# Recognition of a glycine-rich loop and its charged rim by a nanobody

## The chemical problem of the site

The target was a TLDc domain-containing protein from *Entamoeba*, and the sequence studied may be one domain of a longer chain. The site combined unlike surfaces. Target residues G129 to P135 formed a loop rich in glycine, which offered exposed backbone but few side chains to grip. Beside it lay a patch containing P135, S138 and I146, and on another side stood the aromatic rings of F90 and F117, close to the charged residues K88, D89 and E124. A binder therefore had to satisfy backbone, apolar surface and charge at once.

Target sequence: MQRRIINKEQLQGISDIVNEDEFLEIYTMLPPRLQMLIPEQIFTSSIDGLSLKTLYSKCMYHSLLLIICRRGSYIFGVFVAESFEMKKDFYGNSETFLFTIKPKSRKYSHIQNSNHFIINSTPEALSFGGGTGHPSLSFDCYLNVISQTSPTFNNPPLVPRSLASRCDRVEVYSFC

The binder was a nanobody, a single antibody domain that contacts its target mainly through three loops, CDR1 to CDR3. Its residues are numbered sequentially along the chain shown, not by an antibody scheme.

Starting design: EVQLVESGGGLVQAGGSLRLSCVASGITLSSRWTAWYRQPPGNERDWVATIIGSSKAYADSVKGRFTVSRDNAKNTLYLQMNSLEPEDTATYYCWDWLRNIWGQGTLVTVSS

Modelled complex:
Amino acid sequence: MQRRIINKEQLQGISDIVNEDEFLEIYTMLPPRLQMLIPEQIFTSSIDGLSLKTLYSKCMYHSLLLIICRRGSYIFGVFVAESFEMKKDFYGNSETFLFTIKPKSRKYSHIQNSNHFIINSTPEALSFGGGTGHPSLSFDCYLNVISQTSPTFNNPPLVPRSLASRCDRVEVYSFC
Amino acid sequence: EVQLVESGGGLVQAGGSLRLSCVASGITLSSRWTAWYRQPPGNERDWVATIIGSSKAYADSVKGRFTVSRDNAKNTLYLQMNSLEPEDTATYYCWDWLRNIWGQGTLVTVSS
Repeated sequence: MQRRIINKEQLQGISDIVNEDEFLEIYTMLPPRLQMLIPEQIFTSSIDGLSLKTLYSKCMYHSLLLIICRRGSYIFGVFVAESFEMKKDFYGNSETFLFTIKPKSRKYSHIQNSNHFIINSTPEALSFGGGTGHPSLSFDCYLNVISQTSPTFNNPPLVPRSLASRCDRVEVYSFC
Repeated sequence: EVQLVESGGGLVQAGGSLRLSCVASGITLSSRWTAWYRQPPGNERDWVATIIGSSKAYADSVKGRFTVSRDNAKNTLYLQMNSLEPEDTATYYCWDWLRNIWGQGTLVTVSS
């Protein structure tokens, strides 16, 4: 029985961060119900700027968000299975996951029976993961990025701490 | 130039309360992942509590007894510790995740 997944040709030219093969790799990580959907780019930092406030504004009324980031030679991101909410401390469900594409393609899912520290979104920072003194992945208001391991995703740093700095590019895609 | 200075530790009887302070300079706490850790005698540092913006998280061992808070005007992080137990005896540290900077610590001793 074959999975149904988007054609590579439908992904051509959509991203300035990943090529069609890499975008297809991301698609294999998505929930199966989304794997045939054409992604809608709702934010790109080359046009919208490296601003968390603008990112939140563009993401308003969207759910099922894919965030793709480049910092140096590292390509990584997060699939957010929710709309962002500013009124909750931590929220989210087990479909939210972190991933890397470079230097190696990997998916980091929510660890079963772990904590509830999945998503934290404030005007000052967008963060994923917890259960320690730090998240797995965090963006500040200028889209500086930092990553460390956390119990939520049992991830390695998605980008080395020595490269914790402003992202080179950020893109956000919506599936709903 | 970033500095975190803890204070408020001391000797307290079991069941008692203490409030720890962490005064920050060189950074603005309101936008930061800032955490309390503690190091019991002869043991590793354990996470206690985290605050970022208005969001708070606690280790299971202190949930319901400890409260983290921040005074933005004073650029100060607090840890209110209630219903203290001898197992809470430790040096308590304030930590800034972005700069990976620790304070010097403040000792809390809980006597039975």

In the starting model, W33, W47 and W95 of the binder packed against the glycine-rich loop, W97 covered the patch around I146, and S55 and A57 faced the phenylalanine side. Structures and effects on binding alike were computed, and none was measured. Each design below was compared with the parent, the best design up to that point.

## The CDR3 tryptophan and the I146 patch

The first design carried W to K at position 97, in CDR3. In the parent, W97 packed on target residues H134, P135, S138 and I146, hydrogen-bonded to Q148, and made a backbone hydrogen bond to R161. With the mutation in place, the binder appeared to underperform the parent by a wide margin, and the parent was retained. The model could not place K97 reliably. A likely reason is that a flexible, charged chain was a poor replacement for a broad aromatic ring on a largely apolar patch.

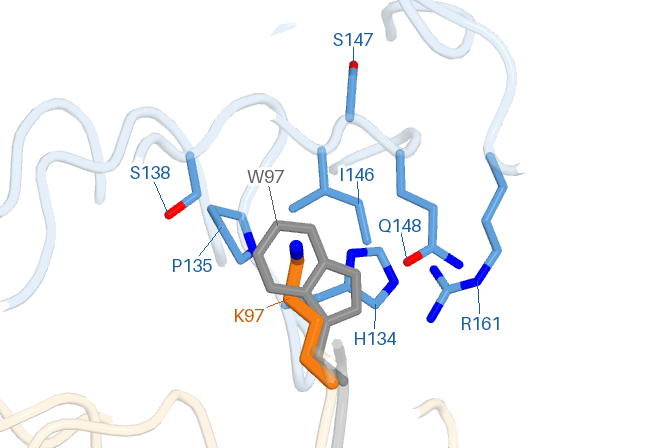
W97K, with the old side chain in gray, the new one in orange and target residues including H134, P135, S138 and I146 in blue. In every panel, a dashed line is a polar contact in that particular model; a bond that most other predictions lack is treated as absent in the text.

## The CDR2 tip and the CDR1 edge

The next design carried S to N at position 55, in CDR2, where the serine packed on D89 and hydrogen-bonded to N120. When asparagine was put into the binder, predicted affinity held at about the same level, so the parent did not change. N55 packed on D89, F90 and F117 and hydrogen-bonded to the backbone of F90. Elsewhere, W33 lost its contacts with S127 and Y37 its packing on G133, which may have offset the gain.

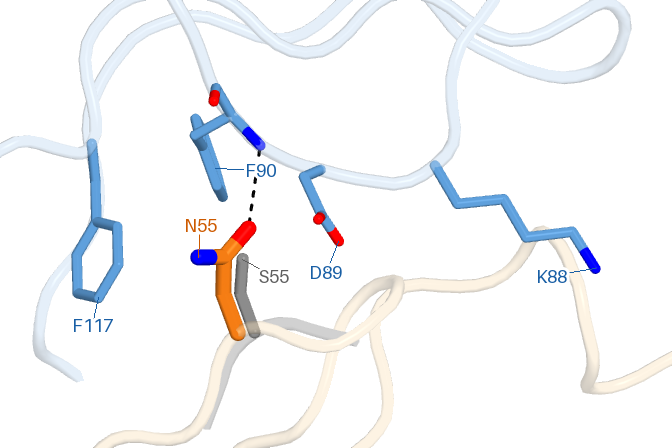
S55N beside target residues K88, D89, F90 and F117.

Two mutations came together in the third design: S to K at position 31, in CDR1, and S to K at position 55. S31 had packed on E124, and S55 had touched D89 and N120. On this prediction, the pair made binding much weaker, and the parent was kept. Neither lysine settled into a dependable position. Although D89 and E124 are acidic, K88 is basic, and crowding positive charge near it may have contributed. The two effects cannot be separated.

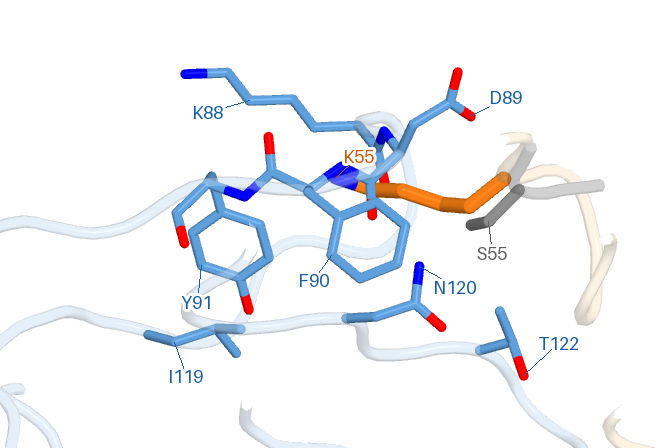
S55K, from the design that also carried S31K, near target residues K88, D89, F90 and N120.

The fourth design paired S to F at position 55 with A to P at position 57, also in CDR2. S55 made the contacts already described, while A57 packed on F117. With both mutations, the complex was predicted to form less readily, and the parent stood. Neither new residue could be located with confidence. Phenylalanine cannot replace serine's side-chain hydrogen bond, and proline restricts the backbone, but the contacts do not show which change mattered more.

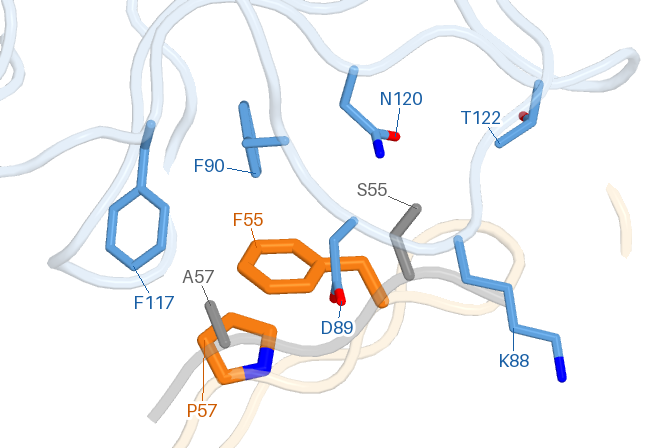
S55F and A57P near target residues K88, D89, F90, F117 and N120.

## The far end of CDR3 and neighbouring loops

The fifth design changed N to L at position 100, near the end of CDR3, where the asparagine packed on R161. For the N100L variant, the predicted binding affinity held roughly steady, and the parent was unchanged. L100 still packed on R161, although W47 lost its packing on G133 and W97 its hydrogen bond to Q148. The side chain's polarity seemed to matter little here, perhaps because the residue met the target at a single point.

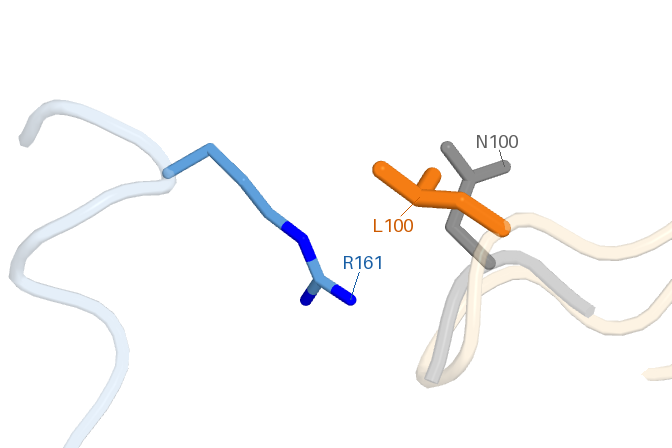
N100L beside target residue R161.

The sixth design joined A to G at position 57 with N to D at position 100. The alanine had packed on F117 and the asparagine on R161. With this pair in place, the binder was predicted to underperform the parent, which was therefore retained. Neither replacement had a trustworthy position. Glycine removes the methyl group that touched F117 and loosens the backbone, a possible reason for the loss, but the pair alone could not assign the blame.

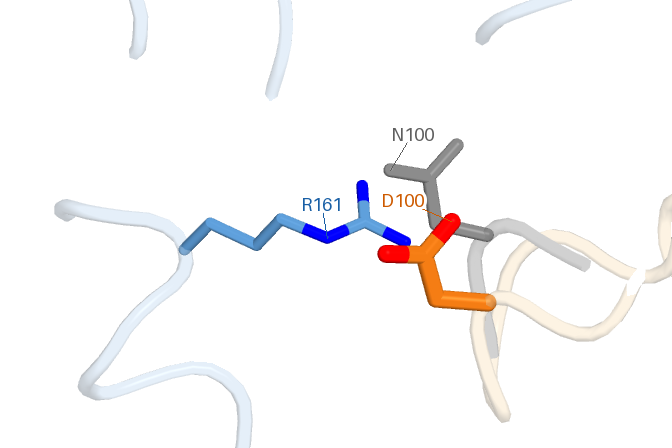
N100D, from the design that also carried A57G, beside target residue R161.

The seventh design carried S to Y at position 31, in CDR1, where the serine packed on E124. When tyrosine was introduced, predicted affinity for the target fell, and the parent remained in place. Y31 had no clear position in the model. Its much larger side chain may have fitted poorly where a small one had sat, but no contact was resolved that would confirm this.

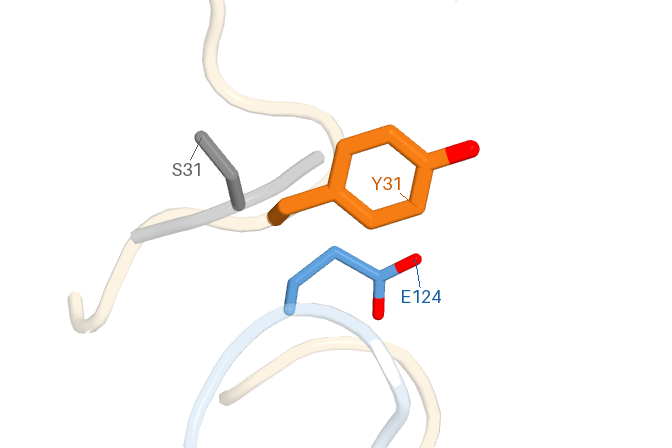
S31Y beside target residue E124.

The eighth design combined L to F at position 98 with N to D at position 100, both in CDR3. L98 had made a backbone hydrogen bond to R161, and N100 had packed on the same arginine. On this prediction, the two mutations left binding about as strong as before, and the parent was not replaced. F98 kept the backbone bond and added packing on I146, D100 still packed on R161, and W97 gained packing on S147. Since N100D was tolerated in this company, A57G became the likelier cause of the sixth design's loss, though neither was tested alone.

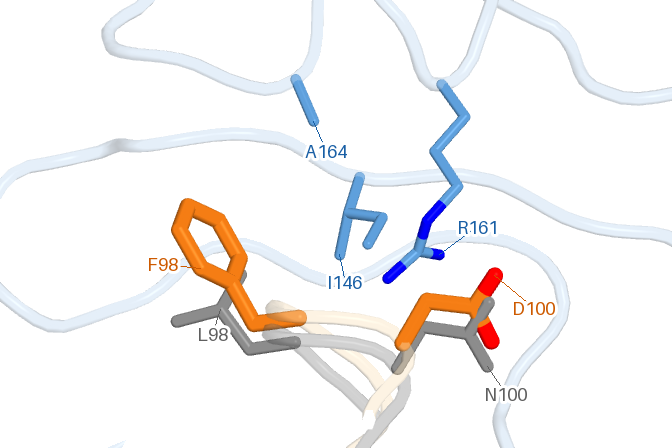
L98F and N100D near target residues I146, R161 and A164.

## The rim of CDR2 and the centre of CDR3

The ninth design changed K to F at position 56, in CDR2, where the lysine only grazed D89. The complex was predicted to form about as readily as the parent's, and the parent carried on. F56 made only faint contact with K88 and D89, while W33 lost its packing on F90 and W97 its hydrogen bond to Q148. The small effect was consistent with a side chain at the margin of the interface.

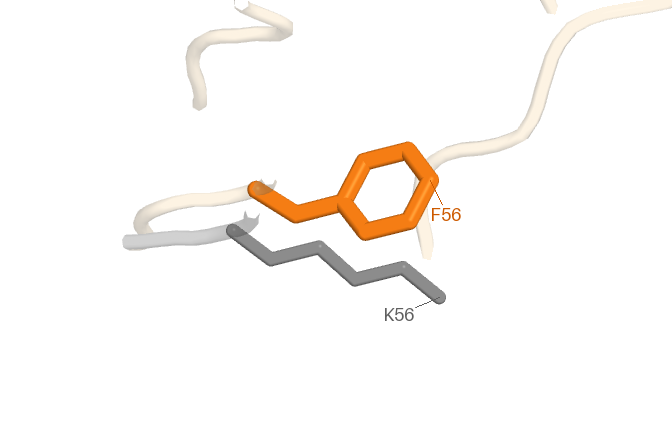
K56F, with no target residue close enough to be drawn.

The tenth design returned to position 97 with W to H, replacing the tryptophan that packed on H134, P135, S138 and I146 and bonded to Q148 and R161. For the W97H variant, predicted binding affinity declined, and the parent was kept. The binder shifted on the target, and H97 packed only on P135. New contacts arose elsewhere, including a hydrogen bond from Y37 to H134, but W33 lost its hydrogen bond to S127. Histidine is smaller and more polar than tryptophan, which probably suited the apolar part of the patch less well.

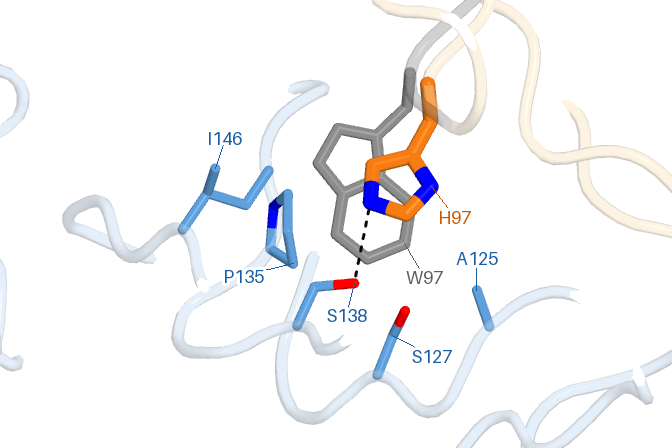
W97H near target residues A125, S127, P135, S138 and I146.

The eleventh design placed R at position 55, again replacing the serine that touched D89 and N120. With S55R in place, the binder appeared, in the model, to underperform the parent severely, and the parent stayed. R55 could not be positioned reliably. Despite the nearby acid D89, a long, positively charged side chain seemed unsuited to this spot, with bulk and the proximity of K88 as plausible reasons.

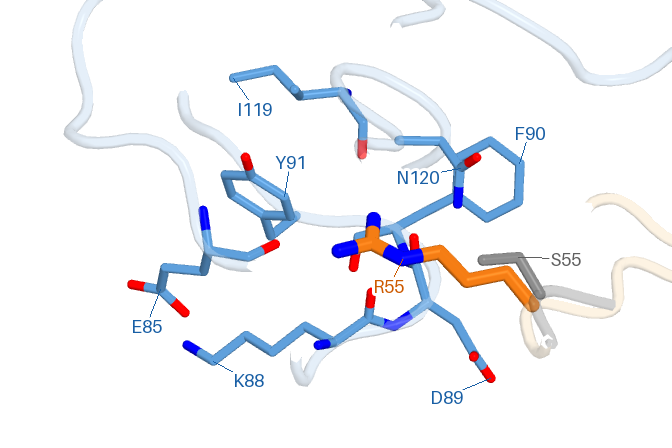
S55R near target residues E85, K88, D89, F90 and N120.

The twelfth design carried W to F at position 97, at the same four-residue patch. When phenylalanine was put into the binder, predicted affinity rose, and this design became the new parent. F97 kept the packing on H134, P135, S138 and I146 but gave up the bonds to Q148 and R161. W33 now hydrogen-bonded to the backbone of G133 instead of to S127, S55 packed on F117, and A57 packed on G131. A smaller, wholly nonpolar ring probably retained the useful packing while letting neighbouring residues settle differently.

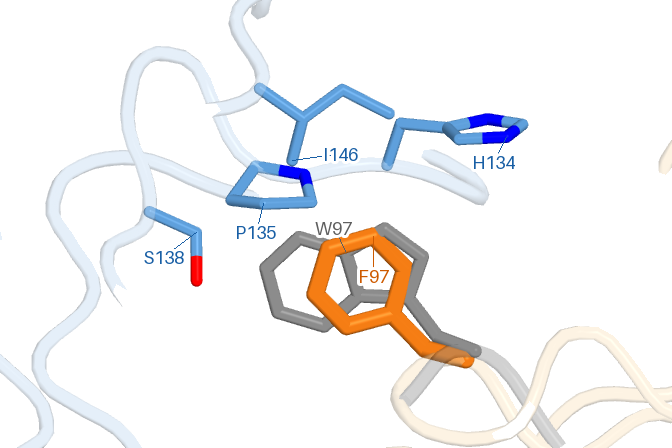
W97F near target residues H134, P135, S138 and I146.

The thirteenth design combined S to N at position 55 with F to E at position 97. In the new parent, S55 packed on F117 and F97 covered the I146 patch. On this prediction, the pair made binding far weaker, so the parent with F97 was kept. Neither new side chain was placed with confidence. Putting a negative charge where an aromatic ring had packed is a plausible cause, especially as S55N alone had been nearly neutral in the starting design.

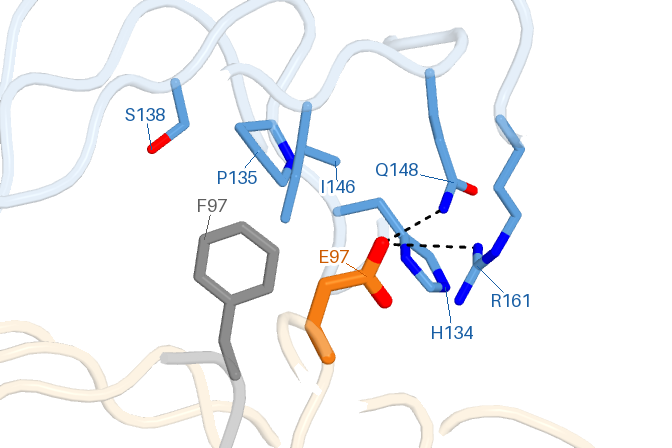
F97E, from the design that also carried S55N, near target residues H134, P135, S138, I146 and R161.

## The F90 contact and the K88 edge

The fourteenth design changed I to V at position 52, in CDR2, where the isoleucine packed on F90. With this mutation, the complex was predicted to form more readily, and the design became the parent. V52 still packed on F90, and S55 gained a hydrogen bond to D89. Valine is slightly smaller but equally apolar, so it may have eased the local fit without giving up the contact.

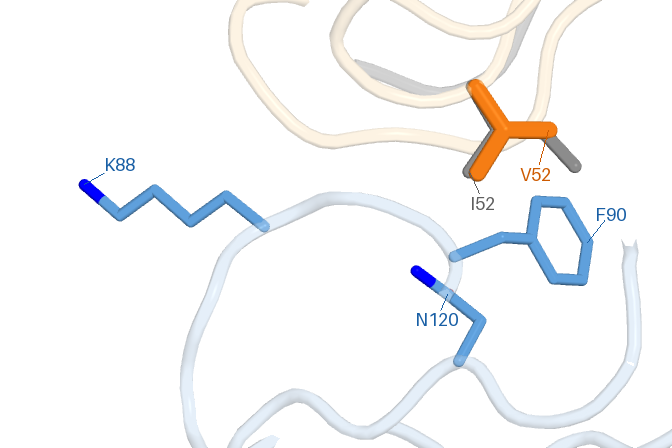
I52V near target residues K88, F90 and N120.

The fifteenth design joined S to E at position 30, in CDR1, with S to N at position 55. S30 had no steady contact with the target, whereas S55 hydrogen-bonded to D89 and packed on F117. For this double variant, the predicted binding affinity improved, and it replaced the parent. E30 packed on K88 and formed a salt bridge with it, a natural pairing of opposite charges. N55 packed on F90 and F117 and hydrogen-bonded to the backbone of F90. Either mutation, or both, could account for the gain.

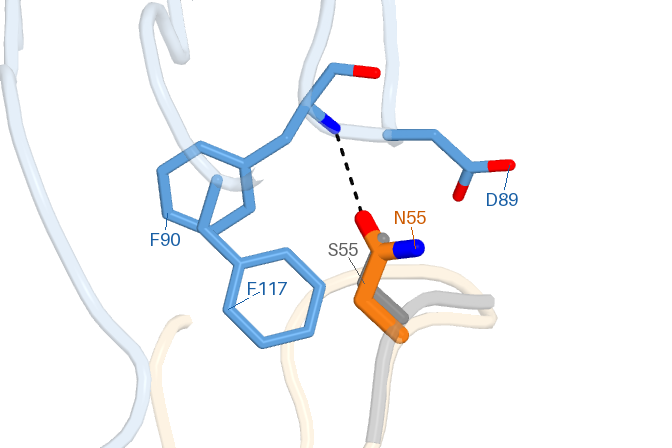
S55N, from the design that also carried S30E, near target residues D89, F90 and F117.

## The assembled interface

This last design was the best overall and was predicted to bind far better than the starting one. It carried S30E, I52V, S55N and W97F.

Final design: EVQLVESGGGLVQAGGSLRLSCVASGITLESRWTAWYRQPPGNERDWVATIVGSNKAYADSVKGRFTVSRDNAKNTLYLQMNSLEPEDTATYYCWDFLRNIWGQGTLVTVSS

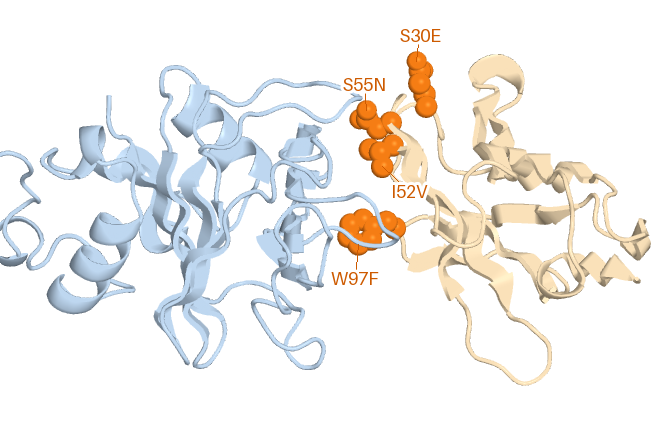
The whole final complex, with the target in pale blue, the binder in pale orange and the side chains that differ from the start as orange spheres.

## What this target wants from a binder

The predictions favored an aromatic, nonpolar side chain at position 97, against H134, P135, S138 and I146. Phenylalanine was preferred to tryptophan, histidine was worse, and lysine was much worse. Glutamate also fared very badly, though only alongside S55N.

At position 55, they favored a small polar residue, serine or asparagine, that could reach D89 or the backbone of F90. Arginine was strongly disfavored, and lysine and phenylalanine appeared only in pairs that lost. Position 52 called for a compact apolar side chain against F90, and position 30 offered room for an acid to meet K88, though the benefit of E30 was never isolated.

Position 31 was better left as serine than made tyrosine. At position 57, alanine seemed the safer choice, since glycine and proline both came in losing pairs. Positions 56 and 100 tolerated change and offered little leverage.

W33, W47 and W95, which packed along the glycine-rich loop, and T50, which hydrogen-bonded to the backbone of T132, were never varied. Their contacts persisted in the final model and argue for keeping them, but their importance remains untested.